# A nanobody interface on a Kyrpidia flagellar protein

Target, a flagellar protein from Kyrpidia (possibly one domain of it): MDFANCKRCGRIYRKVGREQICPACRREEEELYQKVREYVSEHRGATIMEVSEATGVDPDLVLQFLREGRLTVVSGENMRYPCERCGREITSGRFCDRCTAELARGLAPPKKEEDGKFHTRPGWTQRP

Starting binder, a nanobody (VHH) of 112 residues: EVQLVESGGGLVQAGGSLRLSCVASGITIRNLNMAWYRQPPGNERDWVATIISSLTFYADSVKGRFTVSRDNAKNTLYLQMNSLEPEDTATYYCWDRQNEIWGQGTLVTVSS

This is the structural model for those sequences.
Amino acid sequence: MDFANCKRCGRIYRKVGREQICPACRREEEELYQKVREYVSEHRGATIMEVSEATGVDPDLVLQFLREGRLTVVSGENMRYPCERCGREITSGRFCDRCTAELARGLAPPKKEEDGKFHTRPGWTQRP
Amino acid sequence: EVQLVESGGGLVQAGGSLRLSCVASGITIRNLNMAWYRQPPGNERDWVATIISSLTFYADSVKGRFTVSRDNAKNTLYLQMNSLEPEDTATYYCWDRQNEIWGQGTLVTVSS
């Protein structure tokens, strides 16, 4: 029987699987998710900041829902944030398609492109 | 007119620290999507870190060593760089995603 500290509230709880927060915090997150989902469904084109301000949900938690793929609505593409490896703008997950493929091949984190190109060049990328 | 002005670069030994500043004028940076990029000598610009409101994101090569932050009262974006390595040598630029404006850059040289 394993016990862990909840990553969100710090309380000790009985851990059953790979979860990192206690059941009470998980229930609270689900309530907050429902608020965010309802707002996003009614306000196509909202940014992460607009969703956070309107719902009162911490921007970090809104981002968490995006990374988990839970907010895959028709207009999710308007909530852009950087790939955690290369900074290219993405709308879900943690990594862009190119970085996902490189990580799946087990490549060392790398590299800047050698004398190469900016992988994402501000001012050259497609504006949303 | 909108301008971003970086400062705080210089020569530092490996293992050292620097804090870069990017002072904005003509816009209020609160809640903007802003980033730091760097251009090593002879190379193209690489992404370093992004801040969107309270959310921060880092390139793998700088995670745990660099911290991006924002002081809304001073209208200034910061990059705290710790445990610097020679590979961090570059000109560092701040960037405003919304207005697509770059600063002039500040040179950081890390000697071994």

## The site

In the starting model, the binder's CDR2 lay across a largely nonpolar surface formed by target M49, P59, D60 and L63, in helices, and Y81 and P82, in a strand. Binder W47, in the framework, covered target P82 and the stretch from E84 to G87, while binder K63 and R97 formed salt bridges with target E84 and E89, respectively. Other framework and CDR3 residues met F118 and P122 near the target's C-terminus.

All structures and outcomes described here were computed, and none was measured in an experiment. A script chose the swaps and applied them to the best design so far, called the reference. Residues are numbered sequentially along each chain, without an antibody numbering scheme.

## CDR2 and its neighbours

Design 1 introduced F57W+A59E into the starting binder. In CDR2, F57 had rested against target L63, Y81 and P82, and A59 had grazed target E84. The predicted stability of the complex was about unchanged, and neither swap was kept. In a shifted pose, W57 retained those partners, reached target E84 and hydrogen-bonded to the P82 backbone, while E59 made no lasting contact. A larger aromatic ring seemed acceptable, with gains and losses elsewhere perhaps cancelling.

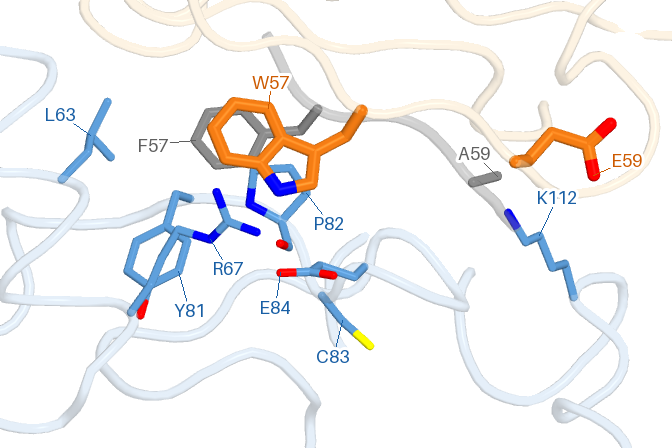
F57W+A59E, with old side chains in gray, new ones in orange and target residues, including L63, Y81, P82 and E84, in blue. Each close-up shows one of several predicted models, with close polar atoms joined by dashes; the text counts only contacts that most of the models share.

Design 2 carried T50L+L55F, both in CDR2. T50 had contacted target P82, and L55 had lain against target P59, D60 and L63. The pair was predicted to destabilize the complex greatly, and the binder could not be placed reliably. Either larger side chain may have crowded a closely fitted surface.

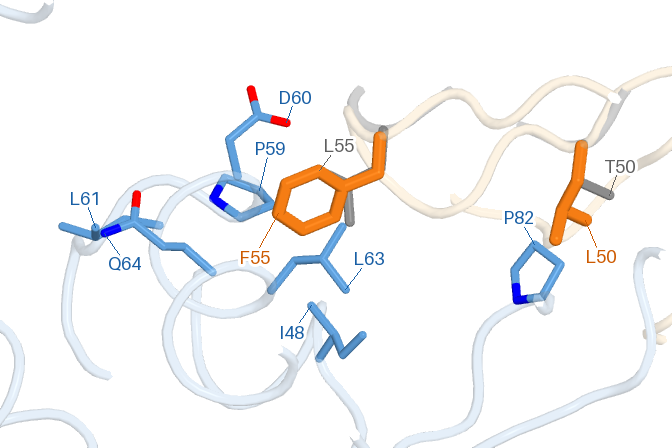
T50L+L55F laid onto the reference pose, near target P59, D60, L63 and P82.

Design 3 combined N33H+S54T. N33 in CDR1 had only brushed target E89, as had S54 in CDR2 with target P59. These swaps were predicted to stabilize the complex, and this design became the reference. The pose shifted, and H33 settled against target E89 while T54 remained marginal. The broader face of histidine may have helped, although neither swap was tested alone.

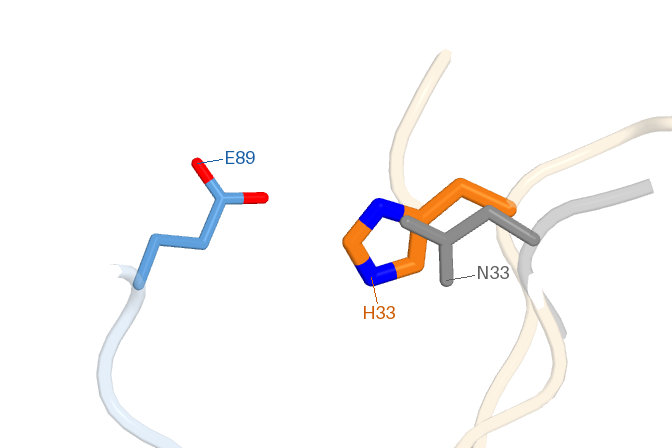
N33H beside target E89.

In design 4, S53I+F57Y altered two CDR2 residues: S53 had touched target M49, and F57 the patch of target L63, Y81 and P82. A large destabilization was predicted, with no dependable binding geometry. Isoleucine may have been too bulky beside M49, or the tyrosine hydroxyl poorly accommodated; the two effects could not be separated.

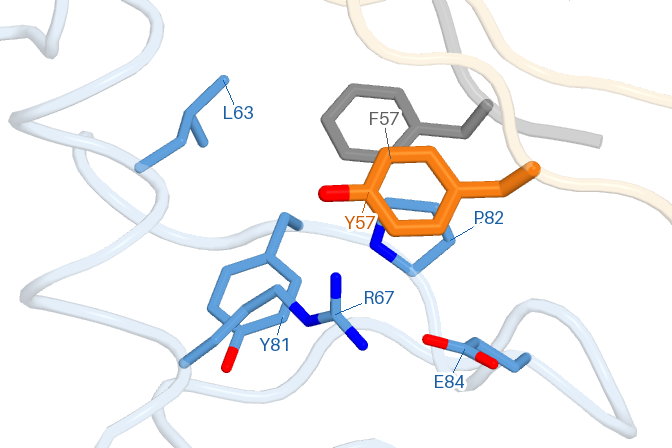
F57Y with target L63, R67, Y81, P82 and E84.

Design 5, H33N+I52L, restored asparagine where H33 had met target E89 and reshaped the CDR2 side chain lying on target Y81. It left predicted stability much the same and was not adopted. The pose moved: N33 hydrogen-bonded to E89, L52 still met Y81, and binder W47 lost target R85. Both positions appeared to allow some latitude, so histidine was probably not the only way to engage E89.

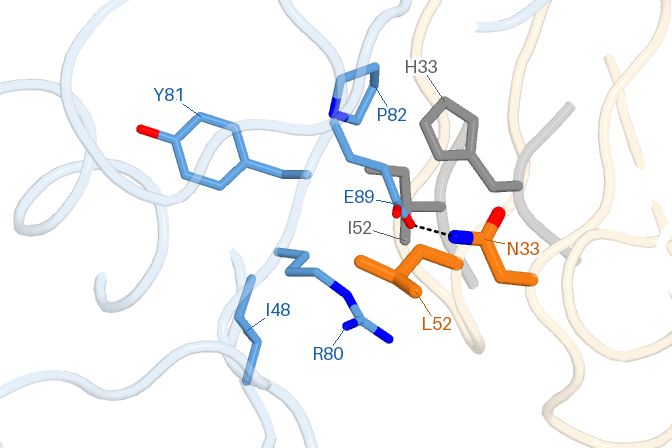
H33N+I52L with target I48, R80, Y81, P82 and E89.

## Binder position 57 and the patch around target P82

Design 6 made the single swap F57L, replacing the ring that sat on target L63, Y81 and P82. It was predicted to destabilize the complex severely, and no reliable pose emerged. Because leucine is also nonpolar, the result suggested that this patch needed the size or flat face of a ring as well as hydrophobicity.

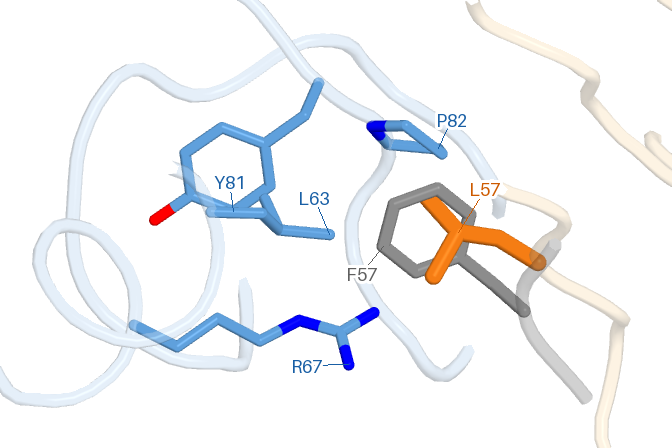
F57L with target L63, R67, Y81 and P82.

Design 7, S53A+F57R, removed the hydroxyl from the serine next to target M49 and replaced the same ring with a long cationic side chain. The prediction was again a strong destabilization, with the binder's position unresolved. Arginine probably suited the nonpolar patch poorly, especially with target R67 nearby. The contribution of alanine remained unknown.

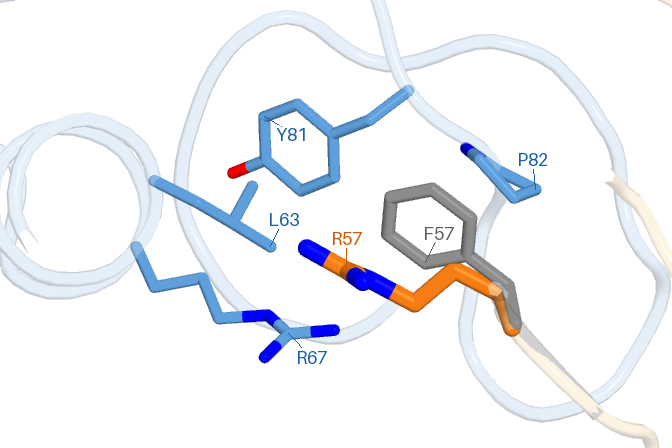
F57R superimposed on the reference pose, with target L63, R67, Y81 and P82.

Design 8 carried T54E+F57I. T54 had been at the fringe of target P59, while F57 had covered target L63, Y81 and P82. Together the swaps were predicted to destabilize the complex greatly, leaving no trustworthy contacts to inspect. Branched isoleucine probably could not reproduce the ring's fit, and the new glutamate may also have been unfavourable near target D60.

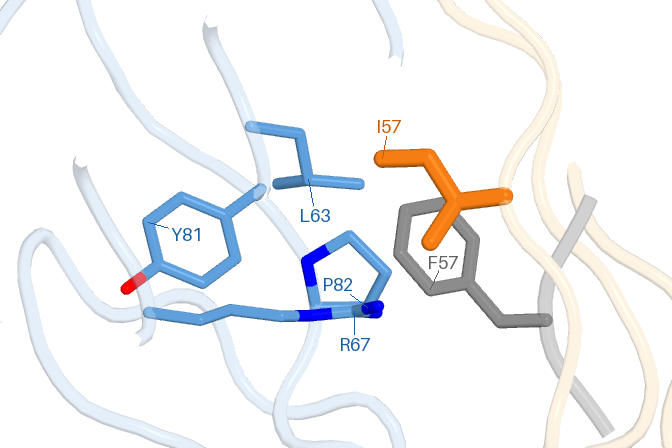
F57I with target L63, R67, Y81 and P82.

In design 9, F57V alone put a small branched residue in place of the ring on that patch. Valine was predicted to destabilize the complex, though less severely than leucine had. The pose was uncertain. Loss of aromatic packing was again the likely cause, but no contacts were available to explain the milder penalty.

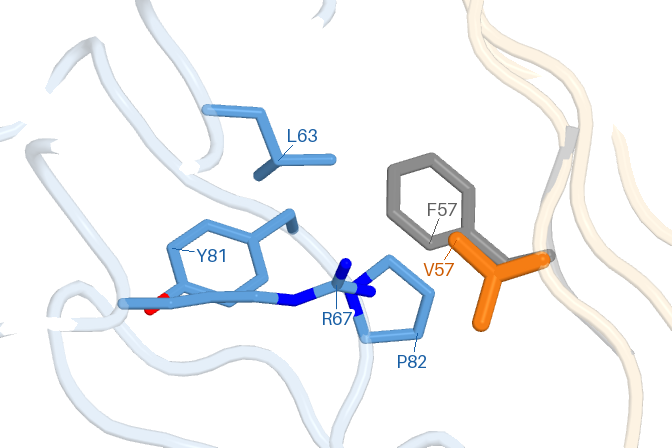
F57V laid onto the reference pose, with target L63, R67, Y81 and P82.

Design 10, F57L+A59P, changed both the ring over target P82 and the alanine at the edge of target E84. The computed effect was destabilizing, although smaller than for F57L alone, and the binder again lacked a well-defined placement. Proline restricts the backbone and may have offset part of the loss, but no structure supported that reading.

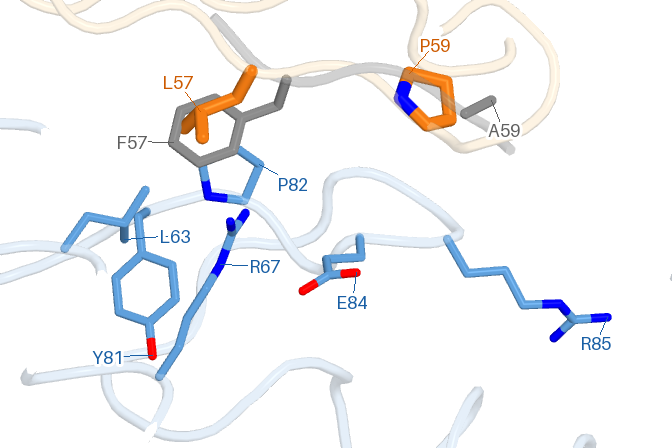
F57L+A59P with target L63, Y81, P82, E84 and R85.

Design 11 introduced F57S+R97K. Besides the ring's patch, this involved CDR3, where R97 had lain against target E89 in a salt bridge while close to the like charge of target R80. Severe destabilization of the complex was predicted, and no pose could be trusted. Serine would leave the nonpolar patch largely uncovered; lysine kept the charge, but its own effect was not isolated.

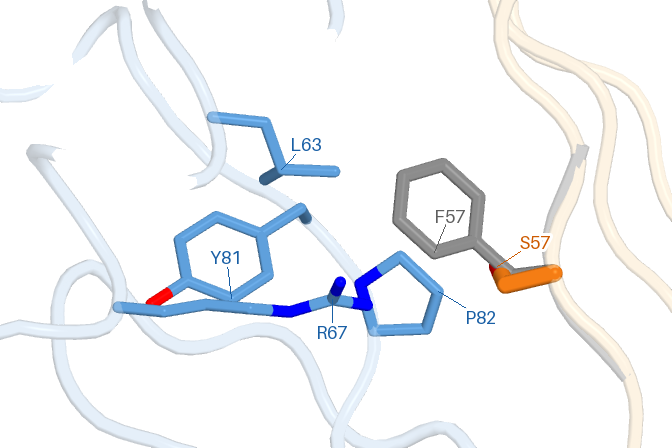
F57S overlaid on the reference pose, with target L63, R67, Y81 and P82.

## The CDR2 face and the periphery

Design 12 tested S53L alone, at the serine touching target M49. This swap was predicted to destabilize the complex greatly, and the binding geometry became uncertain. Although leucine and methionine often pack well together, there was probably too little room here, in keeping with the earlier design containing S53I.

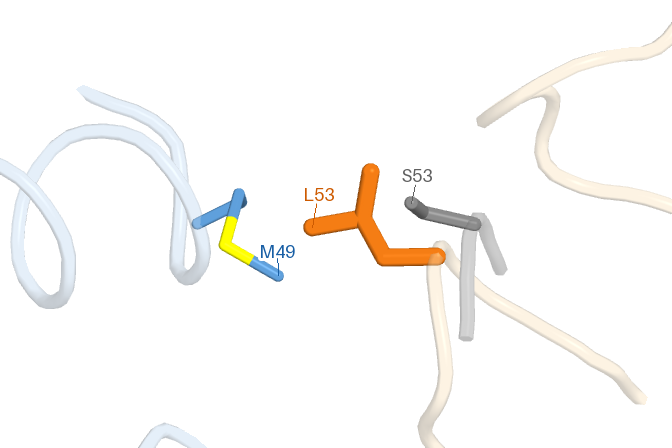
S53L beside target M49.

Design 13, T50M+I52V, lengthened the side chain on target P82 and shortened the one on target Y81. A large loss of stability was predicted, without a credible pose. Methionine may have crowded P82, as leucine at position 50 might have done earlier, or valine may have fallen short of Y81.

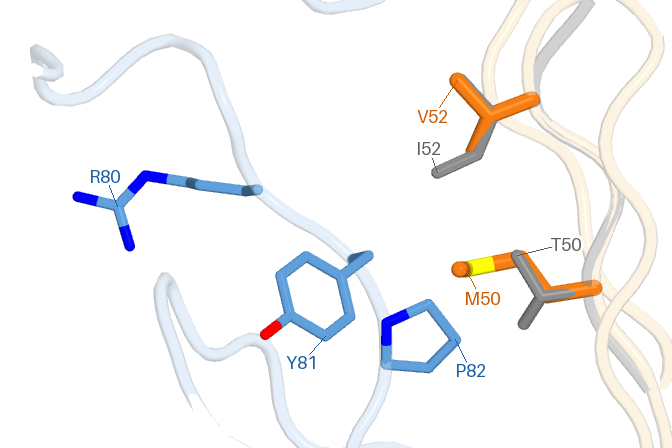
T50M+I52V laid onto the reference pose, with target R80, Y81 and P82.

Design 14 carried R30S+W95T, in CDR1 and CDR3. Neither old residue contacted the target consistently in the reference, although W95 had met target P122 in the starting model. The pair was predicted to stabilize the complex and joined N33H+S54T in a new reference. Neither new residue held a contact, but the pose shifted. Binder N31 gained target M49, binder R97 no longer had the charge of target R80 close by, and binder W47 lost target R85. The benefit therefore seemed indirect and could not be assigned to either swap.

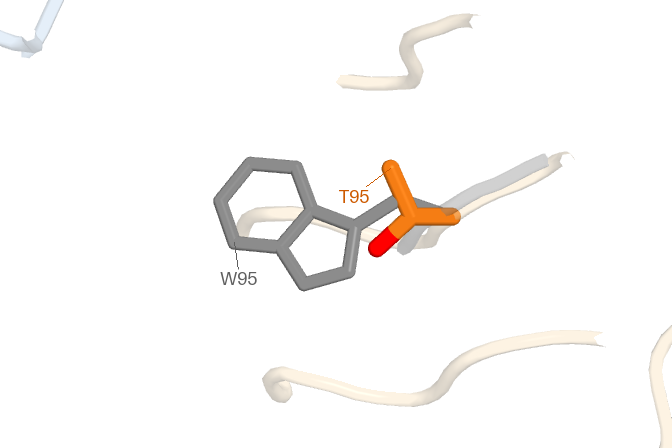
W95T with the old binder laid onto the new pose and no target residue near enough to draw.

In design 15, F57D placed a carboxylate where the ring now contacted target L63 and P82. It was predicted to destabilize the complex strongly, and the binder found no reliable position. Aspartate is short and costly to remove from water, which probably made it a poor match for this nonpolar surface.

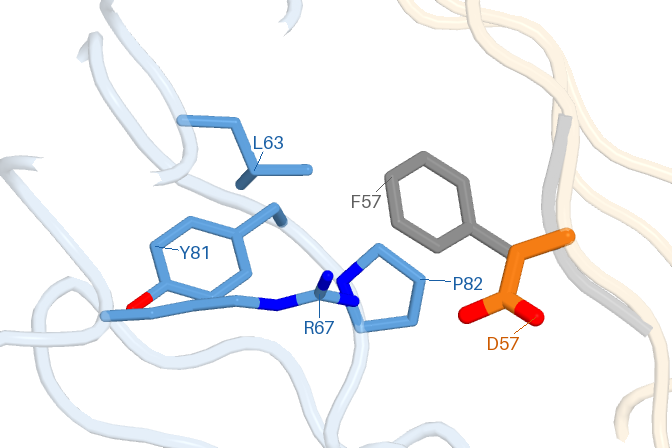
F57D superimposed on the reference pose, with target L63, R67, Y81 and P82.

## The loops facing the target's helices

Design 16, S53G, removed the CDR2 side chain that had rested on target M49. The swap was predicted to stabilize the complex greatly and was carried into the reference. G53 only skimmed M49, while binder N31 gained a hydrogen bond to target E53. Less bulk, or glycine's greater backbone freedom, may have let the loops sit better against the helix. Either would fit the poor predictions for designs with alanine, isoleucine or leucine here, although only leucine was tested alone.

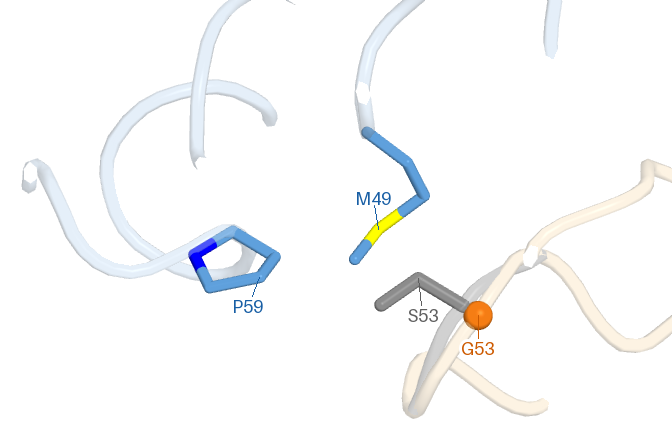
S53G with target M49 and P59.

Design 17, L55G, removed another CDR2 side chain, which had lain against target P59, D60 and L63. The prediction was a large destabilization. G55 kept only a glancing contact with D60, and the pose shifted. Binder T54 gained a hydrogen bond to D60, but binder N31 lost target M49, and binder H33 lost both its contact with target R80 and its hydrogen bond to target E89. The leucine probably served as an anchor that also kept CDR1 in register.

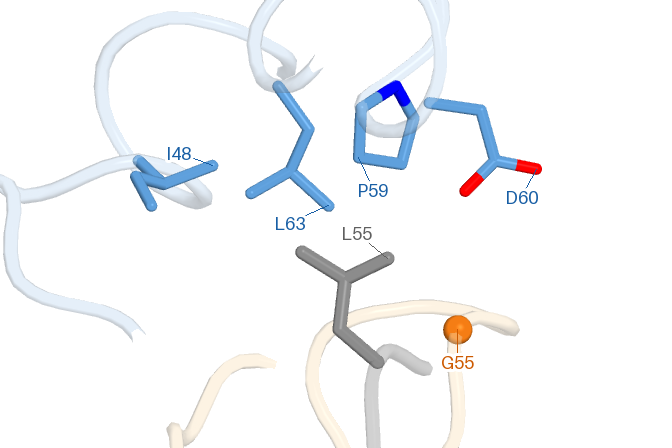
L55G with target I48, P59, D60 and L63.

Design 18 combined N31R+Y58L. N31 in CDR1 had touched target M49 and hydrogen-bonded to target E53, while Y58 in CDR2 had scarcely reached target E84. These swaps were predicted to destabilize the complex, and the reference stood. R31 formed a salt bridge with E53 but gave up M49, and L58 had no persistent partner. An exposed ion pair may have been worth less than the compact fit of asparagine, though loss of the tyrosine could also have contributed.

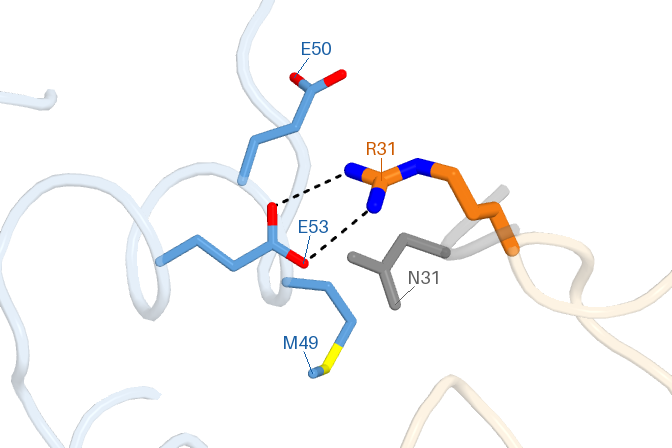
N31R with target M49, E50 and E53.

## The whole interface

The best design overall was design 16, which carried R30S+N33H+S53G+S54T+W95T. Together these swaps were predicted to stabilize the complex greatly relative to the start, and the interface was modelled with confidence.

Final binder sequence: EVQLVESGGGLVQAGGSLRLSCVASGITISNLHMAWYRQPPGNERDWVATIIGTLTFYADSVKGRFTVSRDNAKNTLYLQMNSLEPEDTATYYCTDRQNEIWGQGTLVTVSS

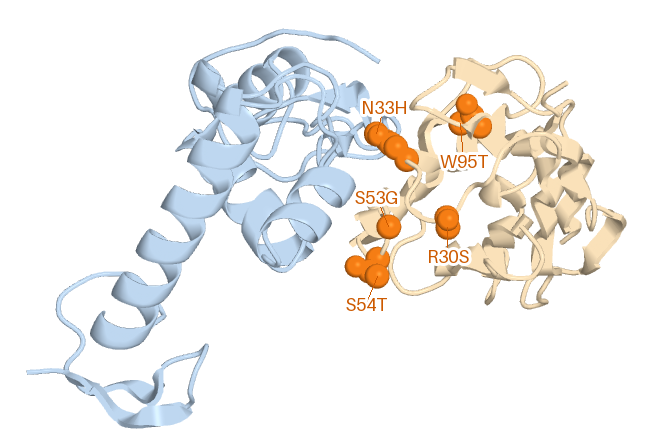
The final complex, with the target in pale blue, the binder in pale orange and side chains that differ from the start as orange spheres.

Against this target, the predictions favoured a closely fitted, mostly nonpolar core. Binder position 57 called for an aromatic ring over target L63 and P82, with phenylalanine retained and tryptophan apparently tolerated. Position 55 favoured leucine against target P59, D60 and L63, and position 53 favoured glycine beside target M49. Binder T50 on target P82, isoleucine or perhaps leucine at binder position 52 on target Y81, and the unvaried binder W47 on target P82, C86 and G87 completed the core.

Around it, the favoured design used polar residues that also made close side-chain contact. Binder N31 engaged target M49 and E53, binder H33 engaged target R80 and E89, and binder R97 combined a salt bridge to E89 with a backbone hydrogen bond to R80.

The predictions argued against aliphatic, small polar or charged residues at binder position 57, bulk at 53, and loss of the side chain at 55. Larger residues at 50 and 55 and arginine at 31 also appeared in poorer designs, but only alongside other swaps, so those cautions were less certain.